# Mutating a minibinder against an annelid translationally-controlled tumor protein homolog

Target, the translationally-controlled tumor protein homolog from Annelida: MIIFKDVFPGVELFSDSFPVSLVNETVYKVKGKLRTDTFAIDDKAIGGNASAEGGEEGTDAASKQGVDIVMNSRLVEYALSKKDYMTHIKSYMKSVKDKLQETKPADSELFQKNVQPFIKEVLNDFKEYQLFCGESMGPEGMLALMKWDGETPYMFFFKHGLDEEKV

Starting binder, 81 residues: NIDEIIERIMKAAAANKETYEEYEEILKETFGDPELVEEAIEAVEKMKEEVAEEDDDDDERYYALLKLLMLLRKLKRELEQ

Folding the sequences together gives this model.
Amino acid sequence: MIIFKDVFPGVELFSDSFPVSLVNETVYKVKGKLRTDTFAIDDKAIGGNASAEGGEEGTDAASKQGVDIVMNSRLVEYALSKKDYMTHIKSYMKSVKDKLQETKPADSELFQKNVQPFIKEVLNDFKEYQLFCGESMGPEGMLALMKWDGETPYMFFFKHGLDEEKV
Amino acid sequence: NIDEIIERIMKAAAANKETYEEYEEILKETFGDPELVEEAIEAVEKMKEEVAEEDDDDDERYYALLKLLMLLRKLKRELEQ
Repeated sequence: MIIFKDVFPGVELFSDSFPVSLVNETVYKVKGKLRTDTFAIDDKAIGGNASAEGGEEGTDAASKQGVDIVMNSRLVEYALSKKDYMTHIKSYMKSVKDKLQETKPADSELFQKNVQPFIKEVLNDFKEYQLFCGESMGPEGMLALMKWDGETPYMFFFKHGLDEEKV
Repeated sequence: NIDEIIERIMKAAAANKETYEEYEEILKETFGDPELVEEAIEAVEKMKEEVAEEDDDDDERYYALLKLLMLLRKLKRELEQ
């Protein structure tokens, strides 16, 4: 299994336990789905065998619903205006470029050339995208993007902002 | 007065070239409860809008306010846990 960590704060963003494809050599496209996690509250605390009766009441009081990718890596949804995102992404892209220039100069050129069409698409259709940061909420980190295709959520992560760790 | 506190924090961080970690520590010491953090968030959002409305706007100030906002939101989440 491969864990994809944000190269800057070092927090996990996603894994290859979900369907992953690579777009234009620069963006991982990850297919998610809605998931509902339901768990029973400790019925010993309420002094009964309610769960032993096969869930007479049906759904318990504690349930979580969300996109499986988001829940699995504890990603945090983040609301930004288009201007805020433009400000963030400009700084973020520079940070990635500068790091690549130090470690893999050839990848820096590929990154800059190939990522621009994706950023333009996001900005042109910004209202269709939700933003997520890693659990640490580090301001230096990647803001992952989510766009729904019908009932299917797809998440997008910048390949060159990730460290891949085999576990 | 919260506006003045925010301006002093931003001036100090810029003057001393604070790391994000040091900046975050200052915020935790200054805004120790959720109500104060929420007031700070609202103040920073207003300041950011004011900068955005200026023709000769200060892009560096807008960016600094955005990063401060992100750190305050992080602090708010941590205090709610």

The site combined a helical stretch of the target (K83, D84, T87, H88, S91) with loops carrying V76, Y78, S136, M137, P139 and E140. The binder's fourth helix ran across both, with Y62, Y63 and L66 against the helical part and K67 through R77 toward the loops. Binder Y20, K48 and A52 added contacts from outside that helix.

All structures and binding outcomes here were predicted by computation, and none was measured. Each mutant was compared with the parent sequence, meaning the best design up to that point.

## Y20S

Y20S was predicted to stabilize binding. The tyrosine, in the binder's second helix, had rested against target P139 and E140, whereas serine only grazed them. Losing contact area rarely helps by itself, so the ring may have been crowding this loop, with a small polar group better suited beside a carboxylate. This mutant became the parent sequence.

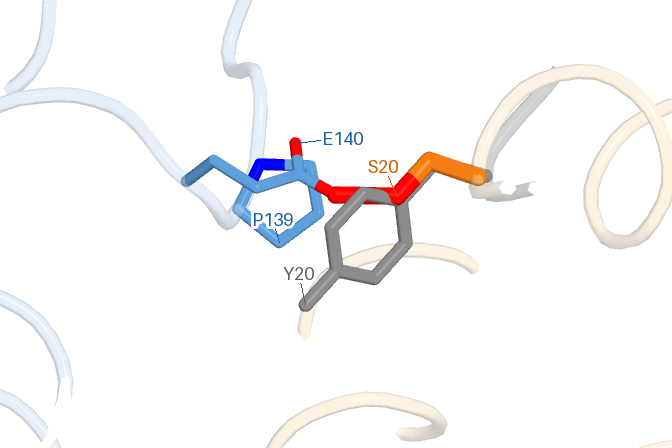
Binder Y20S beside target P139 and E140, with the old side chain gray, the new one orange and target residues blue. Dashes in these pictures mark polar contacts in a single prediction; the text goes by what most predictions agree on, which may be fewer bonds.

## I5V + D33T + K67F

I5V + D33T + K67F came out far behind the parent sequence in the prediction. Binder positions 5 and 33 had no lasting contact with the target. K67 had lain against target P139 and formed a salt bridge with E140; phenylalanine kept only the proline contact, and the pose shifted. The lost charge pair was a plausible contributor, though the three mutations could not be separated here.

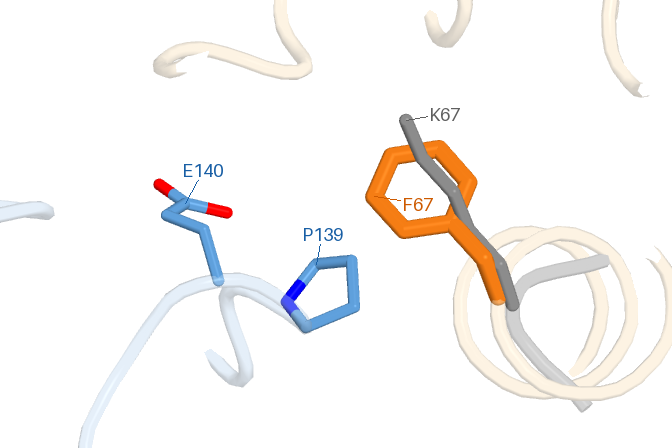
Binder K67F with target P139 and E140.

## N16G + E18G + R73A

For N16G + E18G + R73A, expected binding was on par with the parent sequence. Both glycines were away from the interface. Alanine gave up most of R73's contact with target Y78, while binder M70 gained a backbone hydrogen bond to Y78 and contact with C133, and binder D59 paired with target K90. Binder A52, Y63 and R77 meanwhile lost interactions. Gains and losses may have cancelled, and the parent was kept.

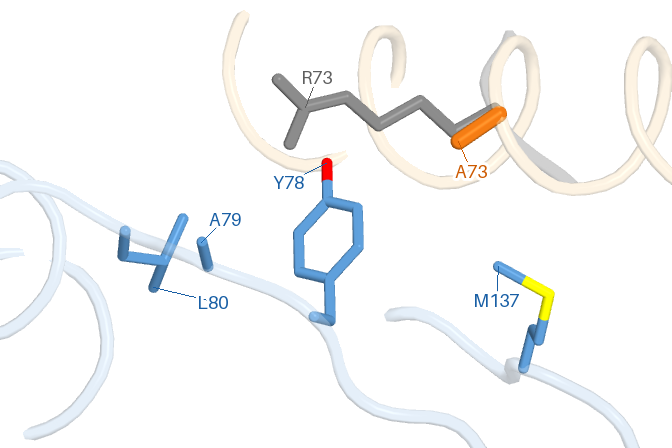
Binder R73A near target Y78, A79, L80 and M137.

## Y62W + M70L + R73I

The computed verdict on Y62W + M70L + R73I was neutral. Tryptophan, another aromatic hydrogen-bond donor, reproduced Y62's contacts with target K83 and T87 and its bond to D84. Leucine met target Y78 and P139 as methionine had. Isoleucine at 73 hardly reached Y78, and binder A52 lost touch with target K83. The swaps seemed tolerated as a set, but none was carried forward.

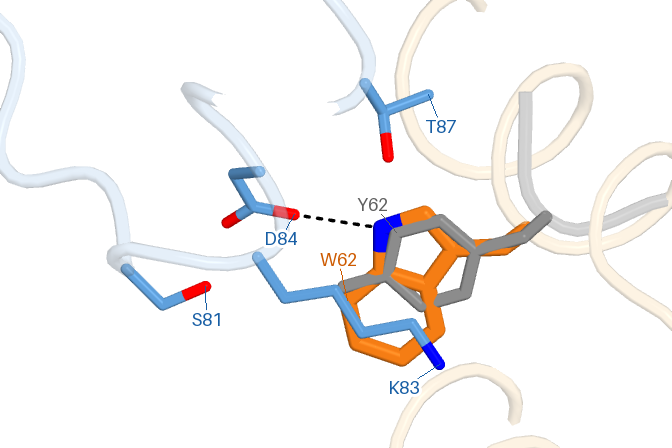
Binder Y62W with target S81, K83, D84 and T87.

## I5V

I5V alone was modelled as level with the parent sequence and was not adopted. Neither side chain at this first-helix position engaged the target. That made I5V an unlikely sole cause of the earlier drop with D33T and K67F.

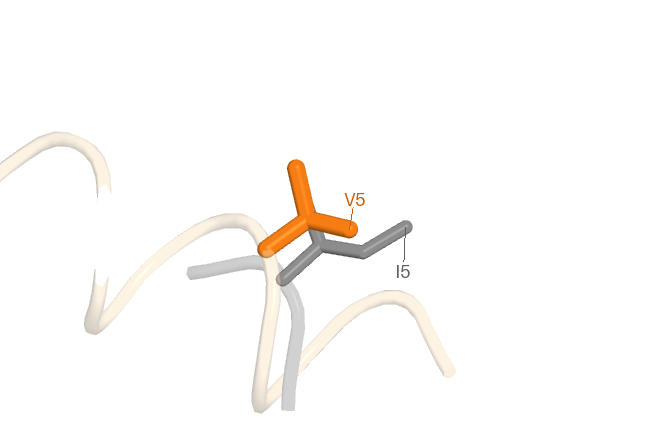
Binder I5V, with no target residue close enough to be drawn.

## K74R

With K74R, predicted binding was far weaker than the parent's. Both lysine and arginine hydrogen-bonded to the backbone of target S136 and lay against M137, so the contacts did not explain the loss. The broad guanidinium group may have fitted this loop less well than a compact amine. Keeping the charge was not enough, and lysine stayed.

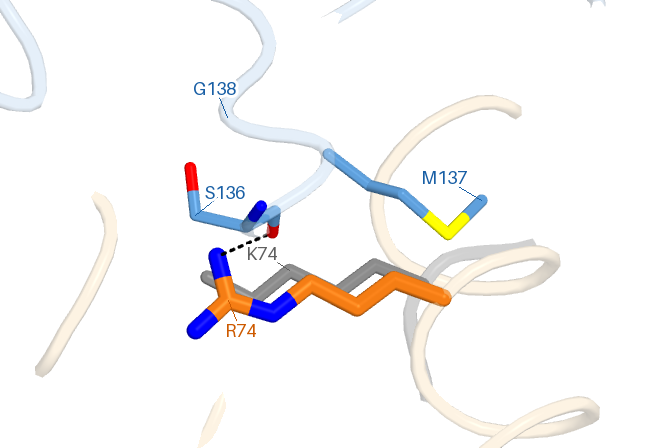
Binder K74R beside target S136, M137 and G138.

## K67F

K67F on its own was predicted to destabilize binding. The ring still met target P139 but could not replace lysine's salt bridge to E140, which probably accounted for the cost in this background. The drop was smaller than when I5V and D33T came with it. The parent was unchanged.

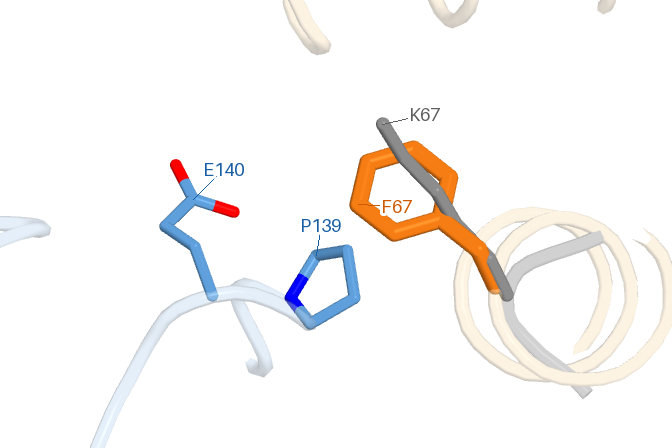
Binder K67F next to target P139 and E140.

## A52S + K74L + R77K

A52S + K74L + R77K fell far behind the parent in the modelling. No reliable pose emerged, so the new contacts were unknown. In the parent, A52 had touched target K83, K74 had bonded to the S136 backbone, and R77 had lain across V76 and M137. A leucine side chain cannot donate that hydrogen bond, making K74L a reasonable suspect, though not an isolated one.

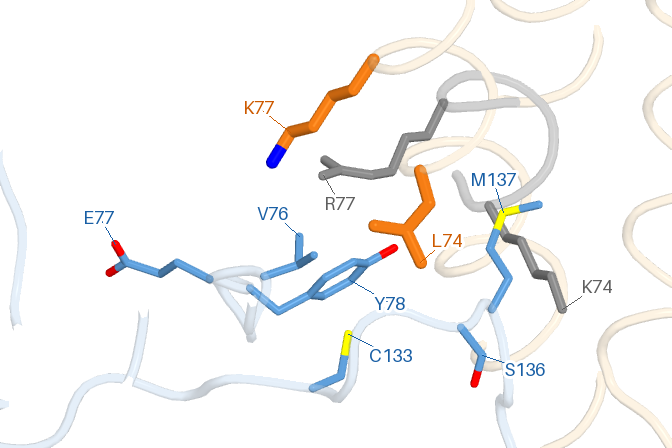
Binder K74L and R77K with target V76, Y78, S136 and M137.

## S20M + L71A + R73P

For S20M + L71A + R73P, expected binding was much weaker than the parent's. Methionine restored bulk against target P139 and E140, alanine nearly abandoned L71's contact with P139, and proline lost R73's contact with Y78. Binder R77 left target V76, although new hydrogen bonds linked it to the E135 backbone and the backbone of binder M70 to Y78. Proline could have distorted the main binding helix, but renewed crowding at 20 or the smaller residue at 71 could also have contributed.

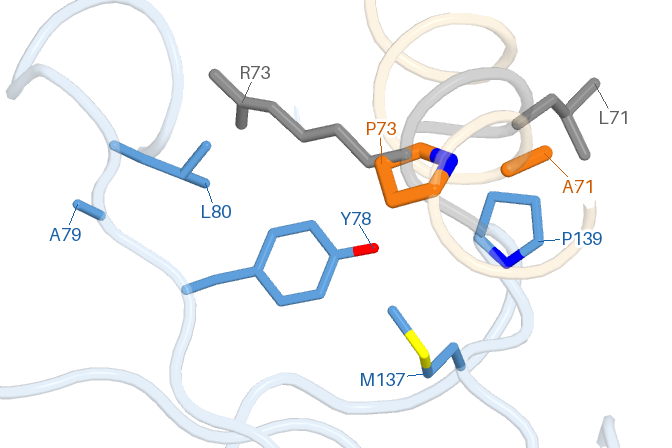
Binder R73P and L71A near target Y78, M137 and P139.

## K48T + R73E + R77K

K48T + R73E + R77K was computed to be strongly destabilizing for binding, and the complex could not be placed with confidence. Threonine could not reproduce the salt bridge from K48, in the binder's third helix, to target D84. The other mutations reversed the charge beside target Y78 and shortened the side chain over V76 and M137. Any of these might have mattered, and the parent stood.

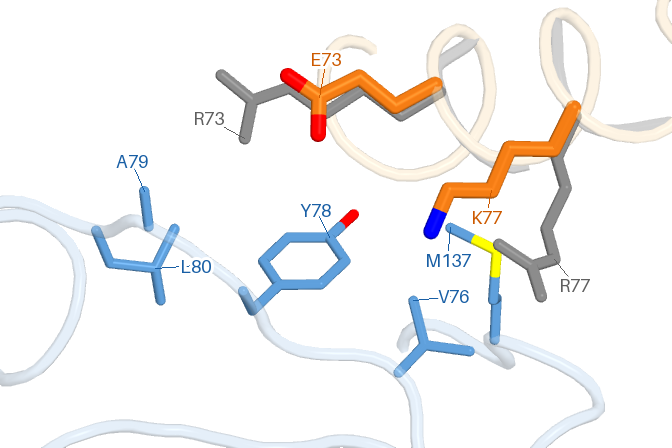
Binder R73E and R77K, laid onto the parent's pose, near target V76, Y78 and M137.

## A52I + Y63F + M70I

The prediction put A52I + Y63F + M70I far behind the parent sequence. All three positions kept their nonpolar contacts, and binder Y62 gained some with target D84. However, phenylalanine lacked the hydroxyl that had bonded Y63 to target S91. That bond had also vanished in the neutral N16G + E18G + R73A mutant, so it was probably not the whole story. Beta-branched isoleucine may have suited the helix, or the surface of target Y78 and P139, less well than methionine or leucine.

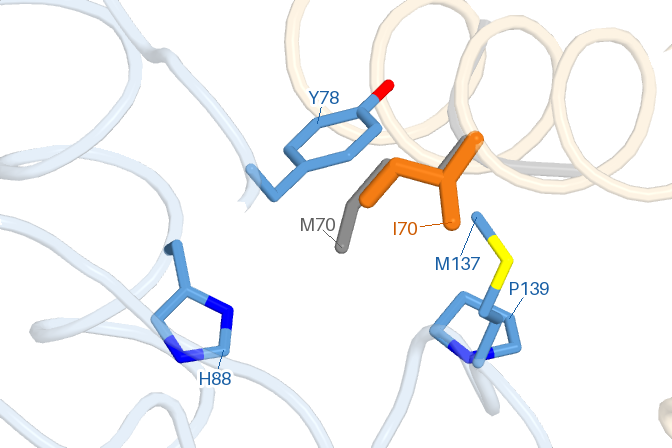
Binder M70I among target Y78, H88, M137 and P139.

## E24F + A52D + K67F

For E24F + A52D + K67F, expected binding was stronger than the parent's. The contacts offered little explanation. F24 made no lasting target contact, D52 lost alanine's contact with target K83, and F67 kept P139 while giving up the E140 salt bridge. Binder E21 even ended up near the like-charged E140.

Since K67F alone had been unfavorable, the gain presumably depended on one or both of its companions. Perhaps F24 altered packing within the binder, or D52 repositioned its loop. All three mutations were carried into the new parent sequence.

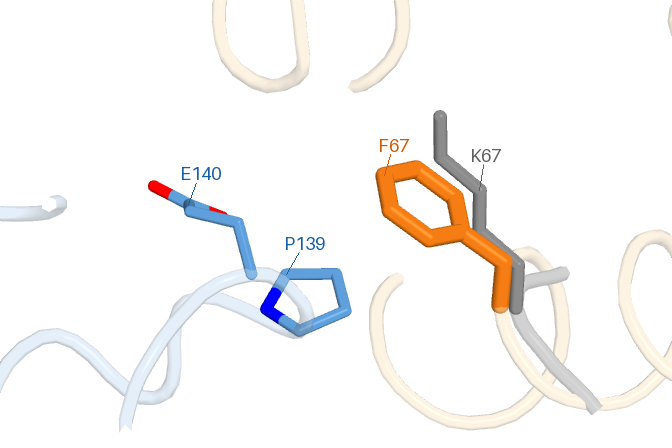
Binder K67F alongside target P139 and E140.

## E53A + R73H + R77E

E53A + R73H + R77E was predicted to be neutral for binding. Alanine removed the salt bridge that binder E53 made with target K83 in the new parent. Histidine lost the contact with target Y78, and glutamate kept M137 but not V76. These interactions, including the positive charge at 77, appeared dispensable in this combination. The parent was retained.

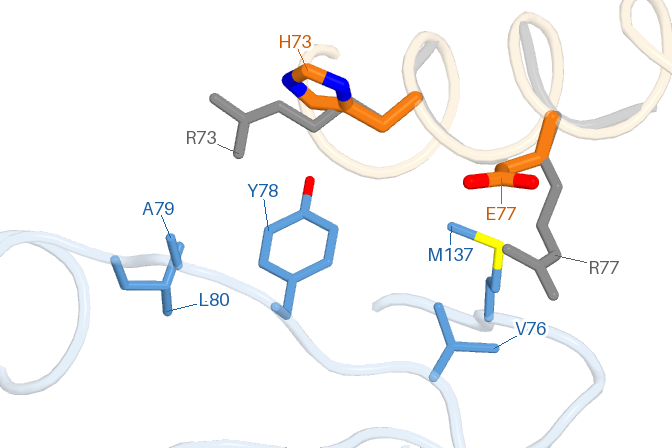
Binder R73H and R77E near target V76, Y78 and M137.

## E21A + F67W + R77K

E21A + F67W + R77K came out far behind the parent when modelled. Alanine removed the like-charge pairing with target E140, and tryptophan still met P139. Lysine at 77 kept M137 but lost V76, while binder K74 lost its close fit against target S136. The larger ring or the disturbance around K74 may have been responsible. Every mutant containing R77K had fared badly, but it was never tried alone.

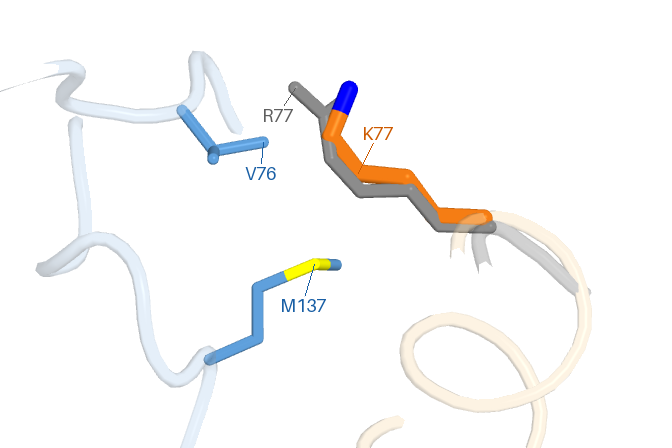
Binder R77K with target V76 and M137.

## D3E

With D3E, expected binding matched the parent's. This first-helix position stayed out of contact with the target. Binder L66 picked up contact with target H88, without any evident benefit, so D3E was left out.

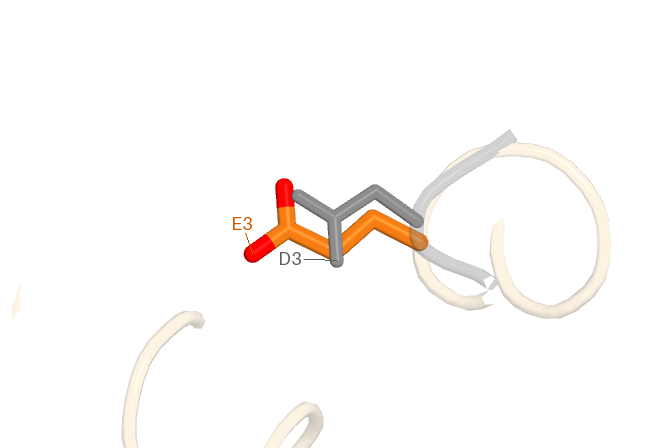
Binder D3E, with no target residue near enough to be shown.

## The resulting design

The best design was Y20S + E24F + A52D + K67F. It was predicted to bind far better than the start, with a confidently modelled interface in which binder S20 hydrogen-bonded to target E140.

Final sequence: NIDEIIERIMKAAAANKETSEEYFEILKETFGDPELVEEAIEAVEKMKEEVDEEDDDDDERYYALLFLLMLLRKLKRELEQ

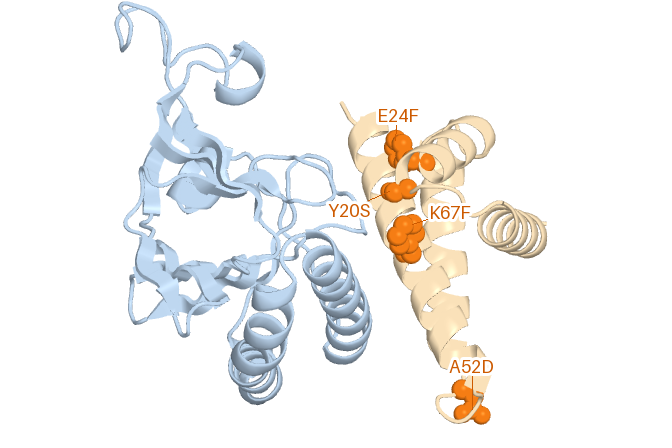
The whole final complex, with the target pale blue, the binder pale orange and side chains that differ from the start as orange spheres.

## What this target wants from a binder

Against the target's helical stretch, the predictions favored aromatic hydrogen-bond donors: tyrosine or possibly tryptophan at binder position 62 for D84, and tyrosine at 63 for S91. Binder L66 filled in alongside, and K48 supplied a positive partner for target D84.

Over the loops, they favored methionine or possibly leucine at binder position 70 for target Y78 and P139, leucine at 71, and small, polar serine at 20 beside E140. Lysine at 74, bonded to the target's S136 backbone, was the clearest specific preference. At 67, phenylalanine was favored over lysine only in the company of E24F and A52D. Binder positions 73 and 77 allowed some variation, though arginine remained at both.

The predictions argued most directly against K74R and against K67F alone. Proline in the binding helix, loss of K48 or L71, bulk at 20, isoleucine at 70, tryptophan at 67 and lysine at 77 also deserved caution, although each was seen to fare poorly only with other changes or, for bulk at 20, by comparison with serine.